The target was a nuclease from Shewanella.

Target sequence: MSDAVWYLYMIRCRQGQLYTGITTDIARRFKEHQTGGAKAAKYLKGKGPLKLCYQEQVGNHSAALKREIVVKKLNKNAKLALIQSDAS

Starting antibody Fv, with its heavy chain (HC) and light chain (LC) each numbered sequentially: VH: EVQLVQSGAEVKKPGSSVKVSCKASGYTFTSHAISWVRQAPGQGLEWMGEIDPGTNEAYYAQKFQGRVTITADESTSTAYMELSSLRSEDTAVYYCARLSRRNPYVFDYWGQGTLVTVSS VL: NFMLTQPHSVSESPGKTVTISCTRSSGNIGHMSVQWYQQRPGSAPTTVIVRDDSRPSGVPDRFSGSIDSSSNSASLTISGLKTEDEADYYCQSIDLPLRSIVFGGGTKLTVL

In silico complex, binder last:
């Protein structure tokens, strides 16, 4: 039995706001946020269209939680720089 | 410097298989997924599938499901694409391409291409 | 499953501006980023636009990208055309539920 691999992702809202989350399944989680039902993050409701703009593989759940804390503390310019740092 | 160096051109008969290699250098192999994209003569780009060496999972375009196998060997930093039951329509240049780690589904580096010719 | 439709060819004179369209057949083009690739004859593709409208390092600022939600399309615009811009151009997006990368059919740009 192998441990699930966790990812960190960012979603860009209509007005440019950036939302950070972690999950084991980015496609499922993004669809939950787009649908806007009970599973969607409260912060994202009503802020569509949503765009998936960043992902990174982290590892186990503990590592993902630590990485989420670090990334959530970044200001918007630092988050944008992170998004662009791996562009080429 | 990131490089993706592919194996040489191949000539194959219908019904056989081909296995193309893509040796990566200049980065941590497991930090980026590798896709395979082909281009028939005079035609456009067609995505075949990818492998994420970090999770060891492969994903395939529906068109190639069952005929393509994509693998990776971390010890040699090499990805492979094997296409079976070859037909003349499979004549194409096959590219490996690296996915950007932080920009979902962006290709940032491409191999030089491998011509596979399928003829009787 | 969706398709990205591009014009088969476009042509324009040096110094002028050309726009290449990329229309998504189903689903909202704005949900996933759109990339653009340039392929000169006999060469592997190279990336000219990422994330709809961003240029990777080394790409001239005369290349730009945009999204038009009303027509469900992306566009690559090349101003100040040079003969070196003569190439095939491909747009690309993703079918996230299928984990599939989708390319447009390609556009041959001729600079006359």
């Amino acid at each position: 039995m192998s441990d699930a691999v966790w990812y960190l992702y960012m979603i860009r809202c209509r007005q440019g706001q950036l939302y950070t989350g972690i999950t084991t399944d980015i496609a499922r989680r993004f669809k939950e946020h787009q649908t806007g039902g009970a599973k969607a993050a409260k912060y994202l409701k009503g802020k569509g269209p949503l765009k998936l703009c960043y992902q990174e593989q982290v590892g186990n759940h503990s590592a993902a939680l630590k990485r989420e804390i670090v990334v959530k503390k970044l200001n918007k310019n630092a988050k944008l720089a992170l998004i662009q740092s791996d562009a080429s | 410097e990131v490089q993706l160096v592919q194996s040489g051109a191949e000539v194959k008969k219908p019904g056989s298989s081909v296995k193309v290699s893509c040796k990566a250098s200049g980065y941590t192999f497991t930090s980026h997924a590798i896709s395979w994209v082909r281009q028939a003569p005079g035609q456009g780009l067609e995505w075949m599938g990818e492998i994420d060496p970090g999770t060891n999972e492969a994903y395939y375009a529906q068109k190639f499901q069952g005929r393509v196998t994509i693998t990776a060997d971390e010890s040699t930093s090499t990805a492979y694409m094997e296409l079976s039951s070859l037909r003349s329509e499979d004549t194409a240049v096959y590219y490996c391409a690296r996915l950007s780690r932080r920009n979902p589904y962006v290709f940032d580096y491409w191999g030089q291409g491998t011509l596979v010719t399928v003829s009787s | 499953n969706f398709m990205l439709t591009q014009p088969h060819s476009v042509s324009e004179s040096p110094g002028k501006t050309v726009t290449i369209s990329c229309t998504r057949s189903s689903g909202n083009i704005g949900h996933m980023s759109v990339q653009w690739y340039q392929q000169r004859p006999g060469s592997a593709p190279t990336t000219v636009i990422v994330r709809d409208d961003s240029r990777p390092s080394g790409v001239p600022d005369r290349f730009s990208g945009s999204i038009d939600s009303s027509s469900n399309s992306a566009s690559l615009t090349i101003s100040g055309l040079k003969t070196e811009d003569e190439a095939d151009y491909y747009c690309q997006s993703i079918d996230l539920p299928l984990r599939s990368i989708v390319f447009g059919g390609g556009t041959k740009l001729t600079v006359l």

All structures and outcomes here were predicted by a model rather than measured, and real binding may differ.

The first step was LC G30V, in CDR-L1, and as a result predicted affinity rose sharply. Glycine had offered only a backbone hydrogen bond to target K51. Valine kept that bond and also rested against target P49, whose nonpolar ring probably suited its branched side chain. Next door, LC H31 gained contact with target F30 and a hydrogen bond to the backbone of target L50, although HC P104 lost contact with target C53. This variant became the incumbent, the best design so far and the base for further changes.

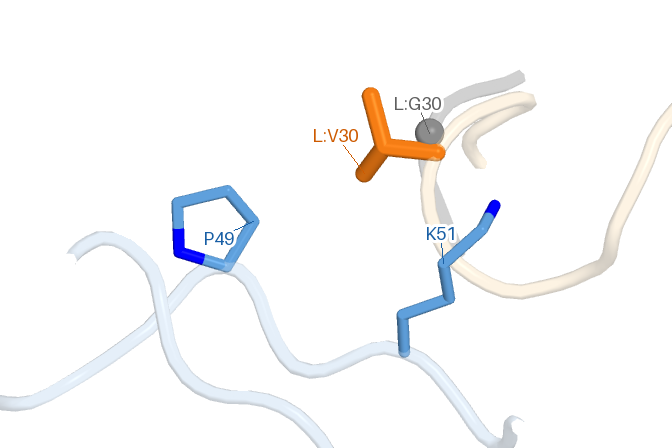
LC G30V beside target P49 and K51, with the old side chain in gray, the new one in orange and target residues in blue. Here and below, any dashes link polar atoms that lie close in one sampled model; the discussion ignores those that don't recur across predictions.

Given HC N103D, in CDR-H3, the model expected greatly diminished binding. Asparagine had formed a hydrogen bond to the backbone of target I83, whereas the variant could not be placed reliably on the target. Aspartate has nearly the same shape, so the likely trouble was the loss of a hydrogen bond donor or the added negative charge near target D86. The change was dropped.

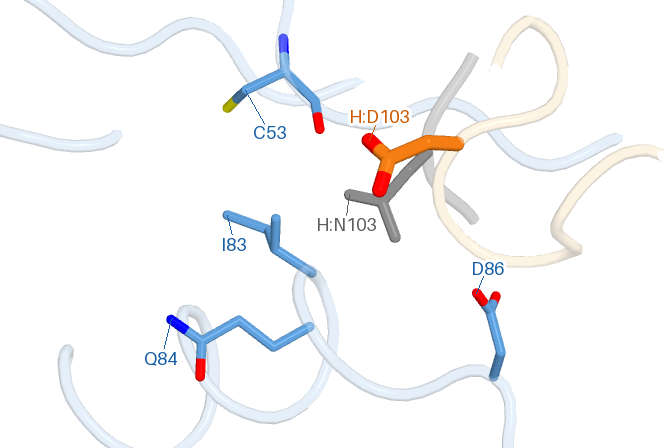
HC N103D, laid onto the incumbent's pose, near target C53, I83, Q84 and D86.

With HC H32Y and HC T55V in place, the binder appeared to match the incumbent in the model. In CDR-H1, histidine had only grazed target S88, while tyrosine lay against it and hydrogen-bonded to its backbone. In CDR-H2, valine brushed target V5 and Q57, much as threonine had brushed Q57. HC Y105 also gained a hydrogen bond to target Q55. The added contacts brought no evident benefit, and neither change was kept.

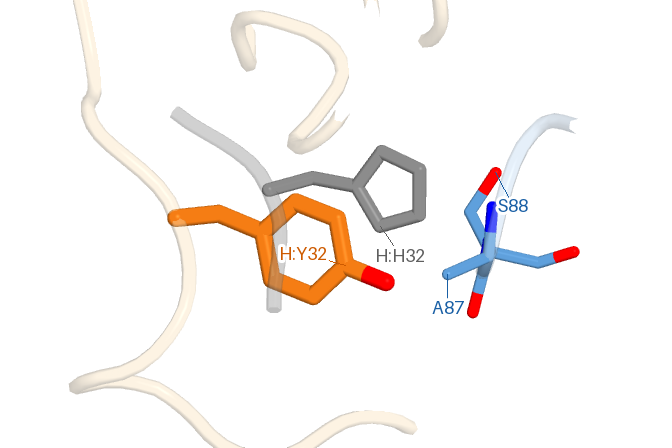
HC H32Y beside target A87 and S88.

Predicted binding by the LC V30A variant trailed far behind that of the incumbent. Valine had supplied contact with target P49 and a backbone hydrogen bond to target K51, but with alanine the model found no dependable binding arrangement. A lone methyl group was probably too short to cover the proline, consistent with the poorer showing of glycine. Valine stayed.

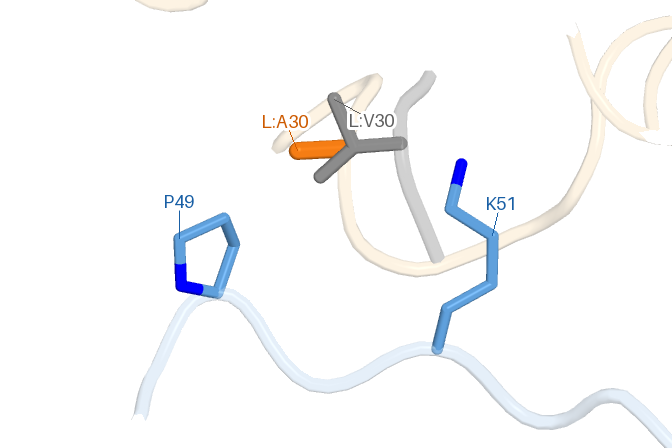
LC V30A beside target P49 and K51.

After HC R101K and HC R102K, both in CDR-H3, computed affinity was about the same. HC 101 merely traded a glancing contact with target Q55 for one with target D86. HC R102 had leaned on target Y54 and L82, whereas lysine lay against target Y54 and D86 and made hydrogen bonds with both. HC Y105 gained a bond to target Q55. The lysine's positive charge sat close to target R67, which may have offset these gains. The incumbent stood.

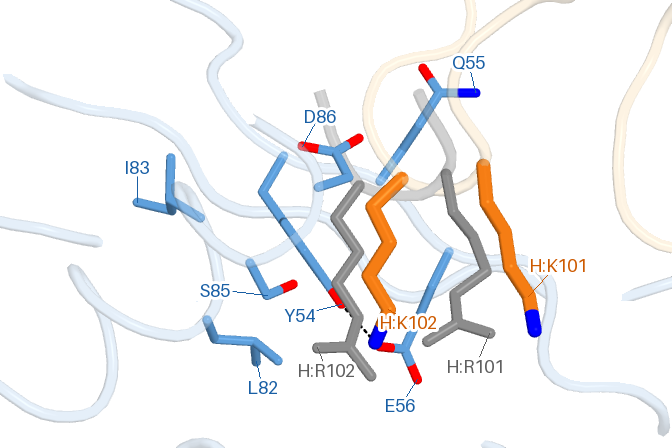
HC R101K and HC R102K near target Y54, Q55, L82 and D86.

The next step combined LC S33W and LC R99I, and predicted affinity fell steeply as a result. LC S33, in CDR-L1, had just touched target K51, and LC R99, in CDR-L3, had made no lasting contact. The variant's position on the target was uncertain. Tryptophan may have crowded the target strand around K51, but the two changes were not separated, and both were discarded.

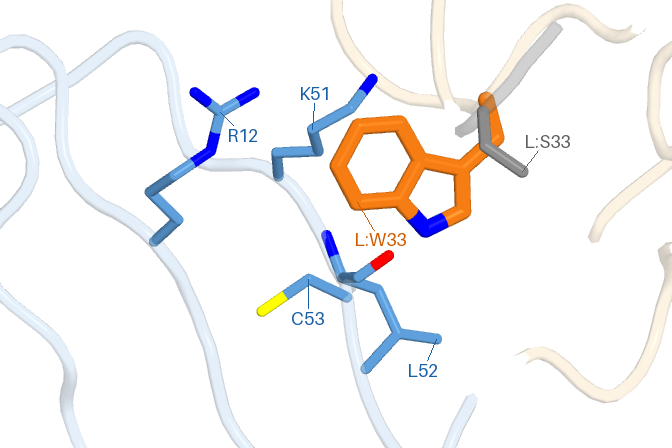
LC S33W, laid onto the incumbent's pose, near target R12, K51, L52 and C53.

Given HC N103R and LC H31N, the model expected much weaker binding. HC N103 had bonded to the backbone of target I83. LC H31 had nestled against target F30 and Q34, with hydrogen bonds to Q34 and to the target backbone at L50 and L52. No trustworthy complex emerged for the variant. Since both changes disturbed working contacts, either could have been responsible, and neither was kept.

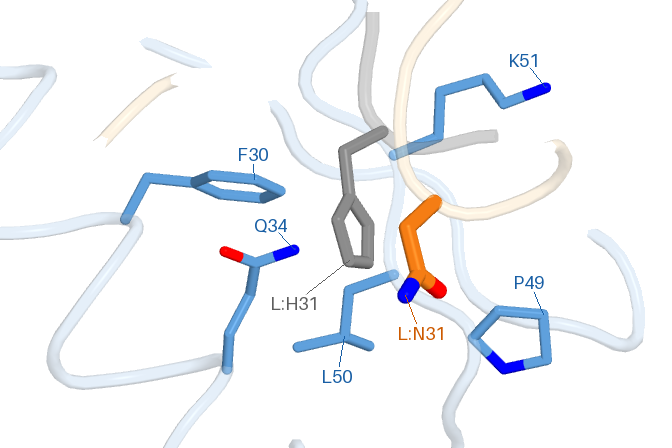
LC H31N near target F30, Q34 and L50.

With HC D52S and HC N103Y in place, the modelled binder appeared to underperform the incumbent. Serine gave up the faint contact that HC D52, in CDR-H2, had made with target Q57. Tyrosine preserved the bond to the backbone of target I83 and pressed against target I83 and D86, while its CDR-H3 neighbours gained contacts with target Q55 and L52. However, LC M32 lost its backbone bond to target K51, LC R51 left target Q84, and LC L96 left target L52. Accommodating the ring may have cost the LC some of its fit, although tyrosine was not tested alone. The pair was set aside.

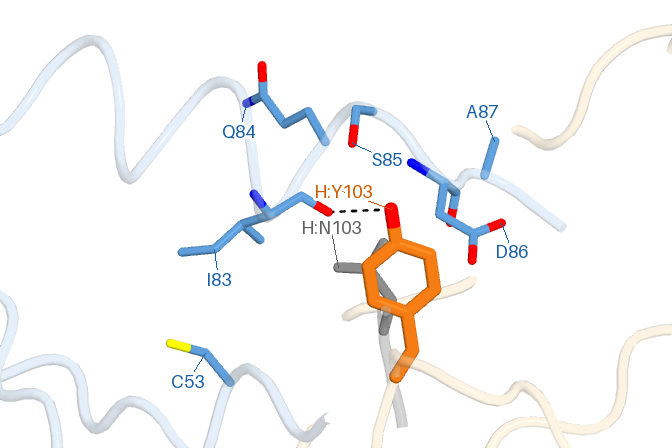
HC N103Y near target C53, I83, Q84 and D86.

Computed binding by the variant with LC H31Y and LC R51N fell far short of the incumbent's. The changes replaced the histidine lying against target F30 and Q34 and the CDR-L2 arginine lying along target Q84, and the model could not settle on a placement. Tyrosine might have been too large, asparagine too short, or both. The incumbent was retained.

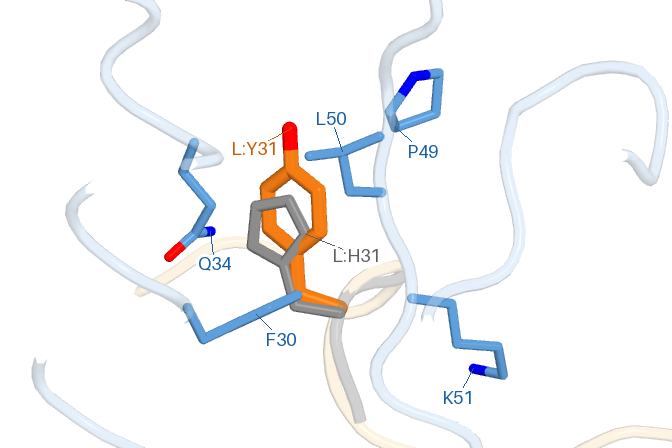
LC H31Y, laid onto the incumbent's pose, near target F30, Q34 and L50.

After HC R101H, predicted affinity was essentially unchanged. Arginine had skimmed target Q55, and histidine skimmed target Q55, E56, Q57 and D86 without engaging any firmly. Together with the earlier lysine, this suggested that the side chain at HC 101 contributed little. Arginine remained.

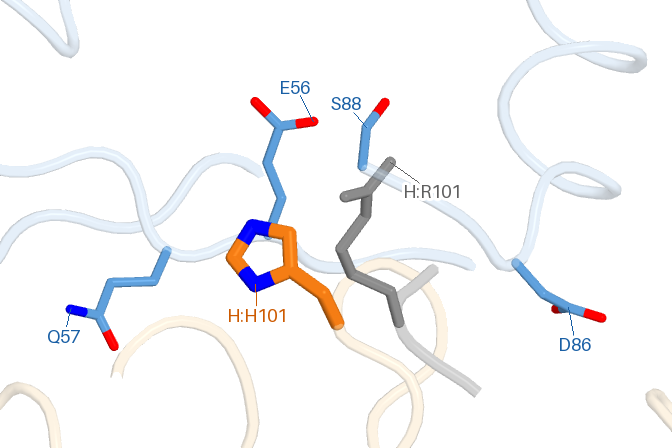
HC R101H near target E56, Q57, D86 and S88.

As a result of HC F107I and LC H31S, predicted affinity increased. Neither residue at HC 107, in CDR-H3, made sustained contact with the target. At LC 31, serine no longer pressed against target Q34, but it kept the contact with target F30 and the hydrogen bonds to target Q34, L50 and L52. HC R102 gained a backbone pairing with target Q55 and contact with target D86, and HC P104 reached target L52, while LC V30 and LC M32 lost their backbone bonds to target K51. A smaller residue at LC 31 may have let CDR-H3 settle closer, but isoleucine could equally have adjusted that loop from within. Both changes entered the new incumbent.

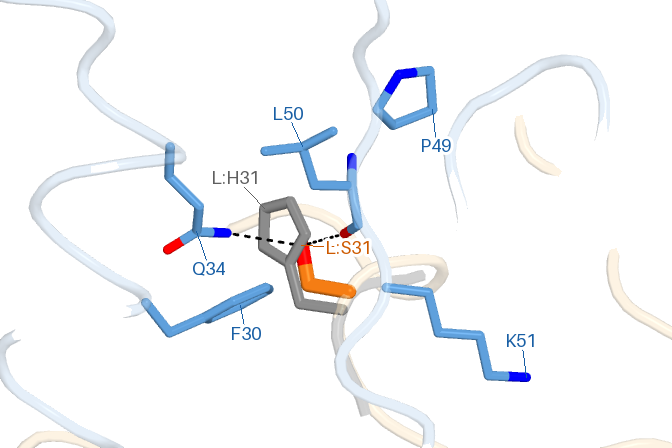
LC H31S near target F30, Q34, L50 and K51.

Given HC R102H and LC S31Y, the model expected diminished binding. Histidine kept arginine's hold on target Y54 and Q55 and added contact with target E56, but let go of target S85 and D86. Tyrosine lost serine's hydrogen bonds and its contact with target F30, resting on target P49 instead. The CDR-L1 backbone bonds to target K51 returned, while LC M32 came away from target L52. Disruption around LC 31 was a plausible cause, though this step could not isolate it. Neither change was adopted.

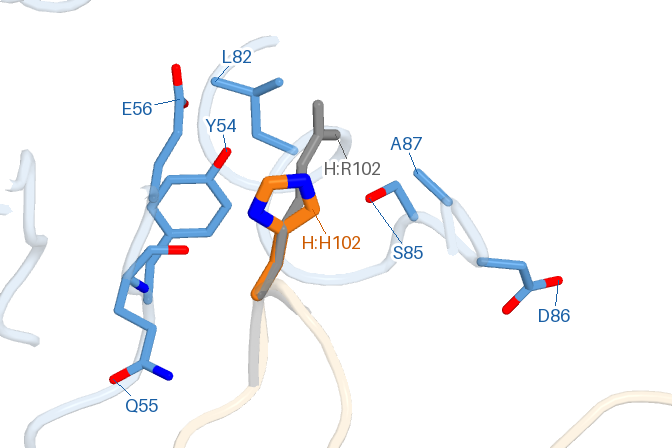
HC R102H near target Y54, Q55, E56, S85 and D86.

With HC S100L in place, in CDR-H3, the binder was predicted to outbind the incumbent. Serine had hydrogen-bonded to target D86, and leucine lay against that residue instead. An exposed hydrogen bond competes with water and can be worth little, so covering more surface may have been the better trade. The contacts explained this only partly, since HC R102 lost its backbone pairing with target Q55 and HC P104 drew away from target L52 and Y54. Leucine was carried forward.

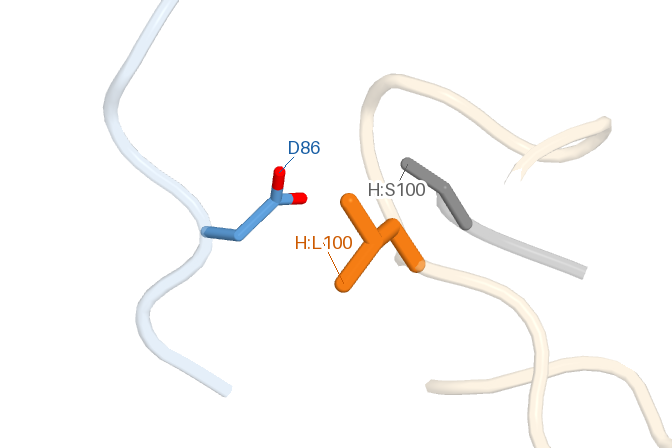
HC S100L beside target D86.

Modelled binding by the variant with LC S31Y alone lagged far behind that of the new incumbent. Tyrosine kept the contact with target F30 and the backbone pairing with target L52, but leaned on target Q34 where serine had hydrogen-bonded to it. LC V30 and LC M32 regained their backbone bonds to target K51, evidently without compensating. Histidine and serine had both bonded to target Q34, so losing that bond or adding bulk probably explained the drop. Serine stayed.

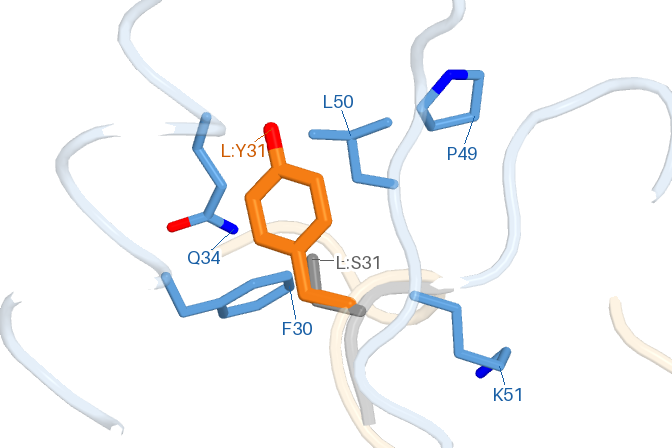
LC S31Y near target F30, Q34, P49 and K51.

After HC H32P and HC R102N, computed affinity was higher. Proline gave up histidine's marginal contact with target D86. Asparagine, like arginine, lay against target Y54 and hydrogen-bonded to it. It lost the backbone bond to target D86, but engaged the backbone of target Q55 through both its own backbone and its side chain. Being neutral, it also removed a positive charge near target R67. That chemistry offered a reasonable explanation, although an effect of proline on CDR-H1 could not be excluded. The pair joined the incumbent.

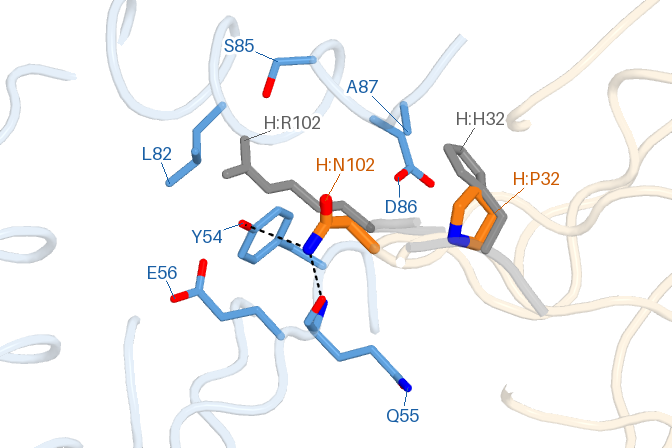
HC R102N and HC H32P with target Y54, Q55, E56 and D86.

As a result of HC N102P, predicted affinity decreased greatly. Asparagine's hydrogen bonds to target Y54 and Q55 gave way to faint contacts, and the binder shifted on the target. Proline has neither a backbone NH nor a polar side chain, and it restricts loop shape, so it probably could not pair with this target strand. Asparagine was retained.

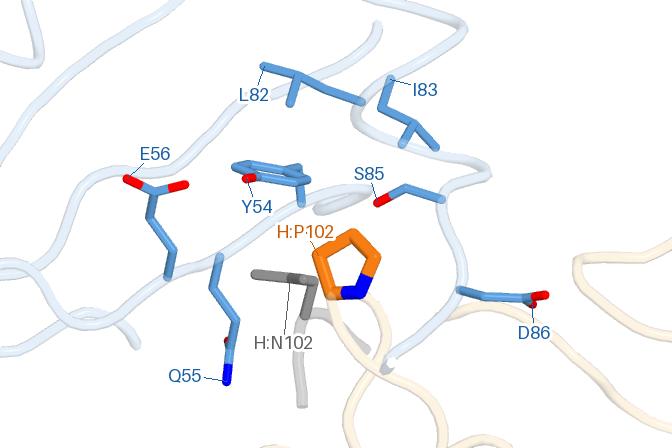
HC N102P near target Y54, Q55 and E56.

Given HC R98L and HC N103I, both in CDR-H3, the model expected far poorer binding. Leucine lost arginine's light touch on target S88. HC N103 had by then only grazed target C53, I83 and D86, and isoleucine grazed I83 alone. Such small losses hardly accounted for the outcome, but the binder also moved, suggesting that one or both original residues supported the loop's shape. Both changes were rejected.

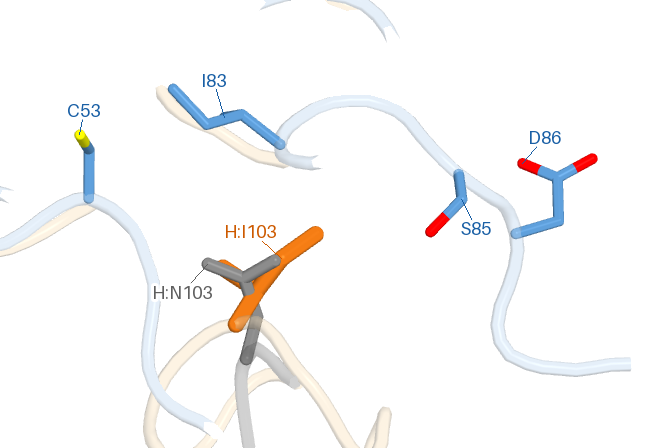
HC N103I near target C53, I83, S85 and D86.

The best design overall therefore carried LC G30V and H31S together with HC H32P, S100L, R102N and F107I. It was predicted to bind far better than the start, and the model was confident in its interface.

Final sequence: VH: EVQLVQSGAEVKKPGSSVKVSCKASGYTFTSPAISWVRQAPGQGLEWMGEIDPGTNEAYYAQKFQGRVTITADESTSTAYMELSSLRSEDTAVYYCARLLRNNPYVIDYWGQGTLVTVSS VL: NFMLTQPHSVSESPGKTVTISCTRSSGNIVSMSVQWYQQRPGSAPTTVIVRDDSRPSGVPDRFSGSIDSSSNSASLTISGLKTEDEADYYCQSIDLPLRSIVFGGGTKLTVL

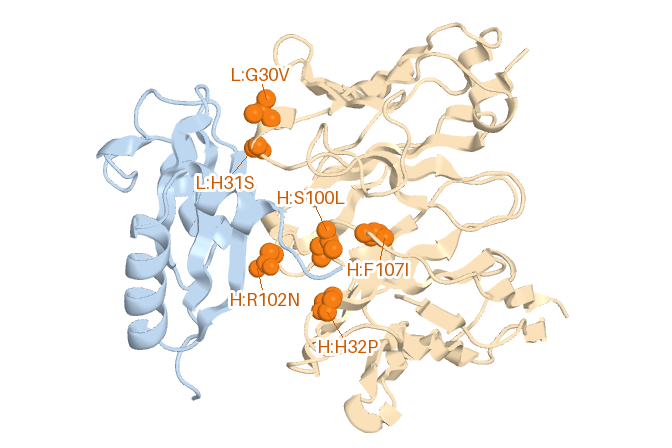
The whole final complex, with the target in pale blue, the binder in pale orange and side chains that differ from the start as orange spheres.

The predictions favored a binder that paired with the target backbone at L52 and Q55 and rested against the neighbouring helices. On the LC, this meant valine at position 30, large enough to reach target P49, and a compact polar residue at 31 beside target F30 and Q34, with serine succeeding as part of a pair. Around them, nonpolar LC M32 covered target L52, LC L96 covered target A27, F30 and L52, LC R51 lay along target Q84, and acidic LC D52 formed a salt bridge with target K51, though none of these was varied alone. On the HC, the predictions favored leucine at 100 against target D86 and, again on paired evidence, a neutral hydrogen-bonding residue at 102 facing target Y54 and Q55. Asparagine at HC 103 was best left in place, as every variant that replaced it fared worse.

The changes most clearly disfavored were a very small residue at LC 30, tyrosine at LC 31, proline at HC 102 and aspartate at HC 103, with weaker evidence against bulk at LC 33. Extra contacts at the margins, from HC 32, 55 or 101, earned no predicted advantage.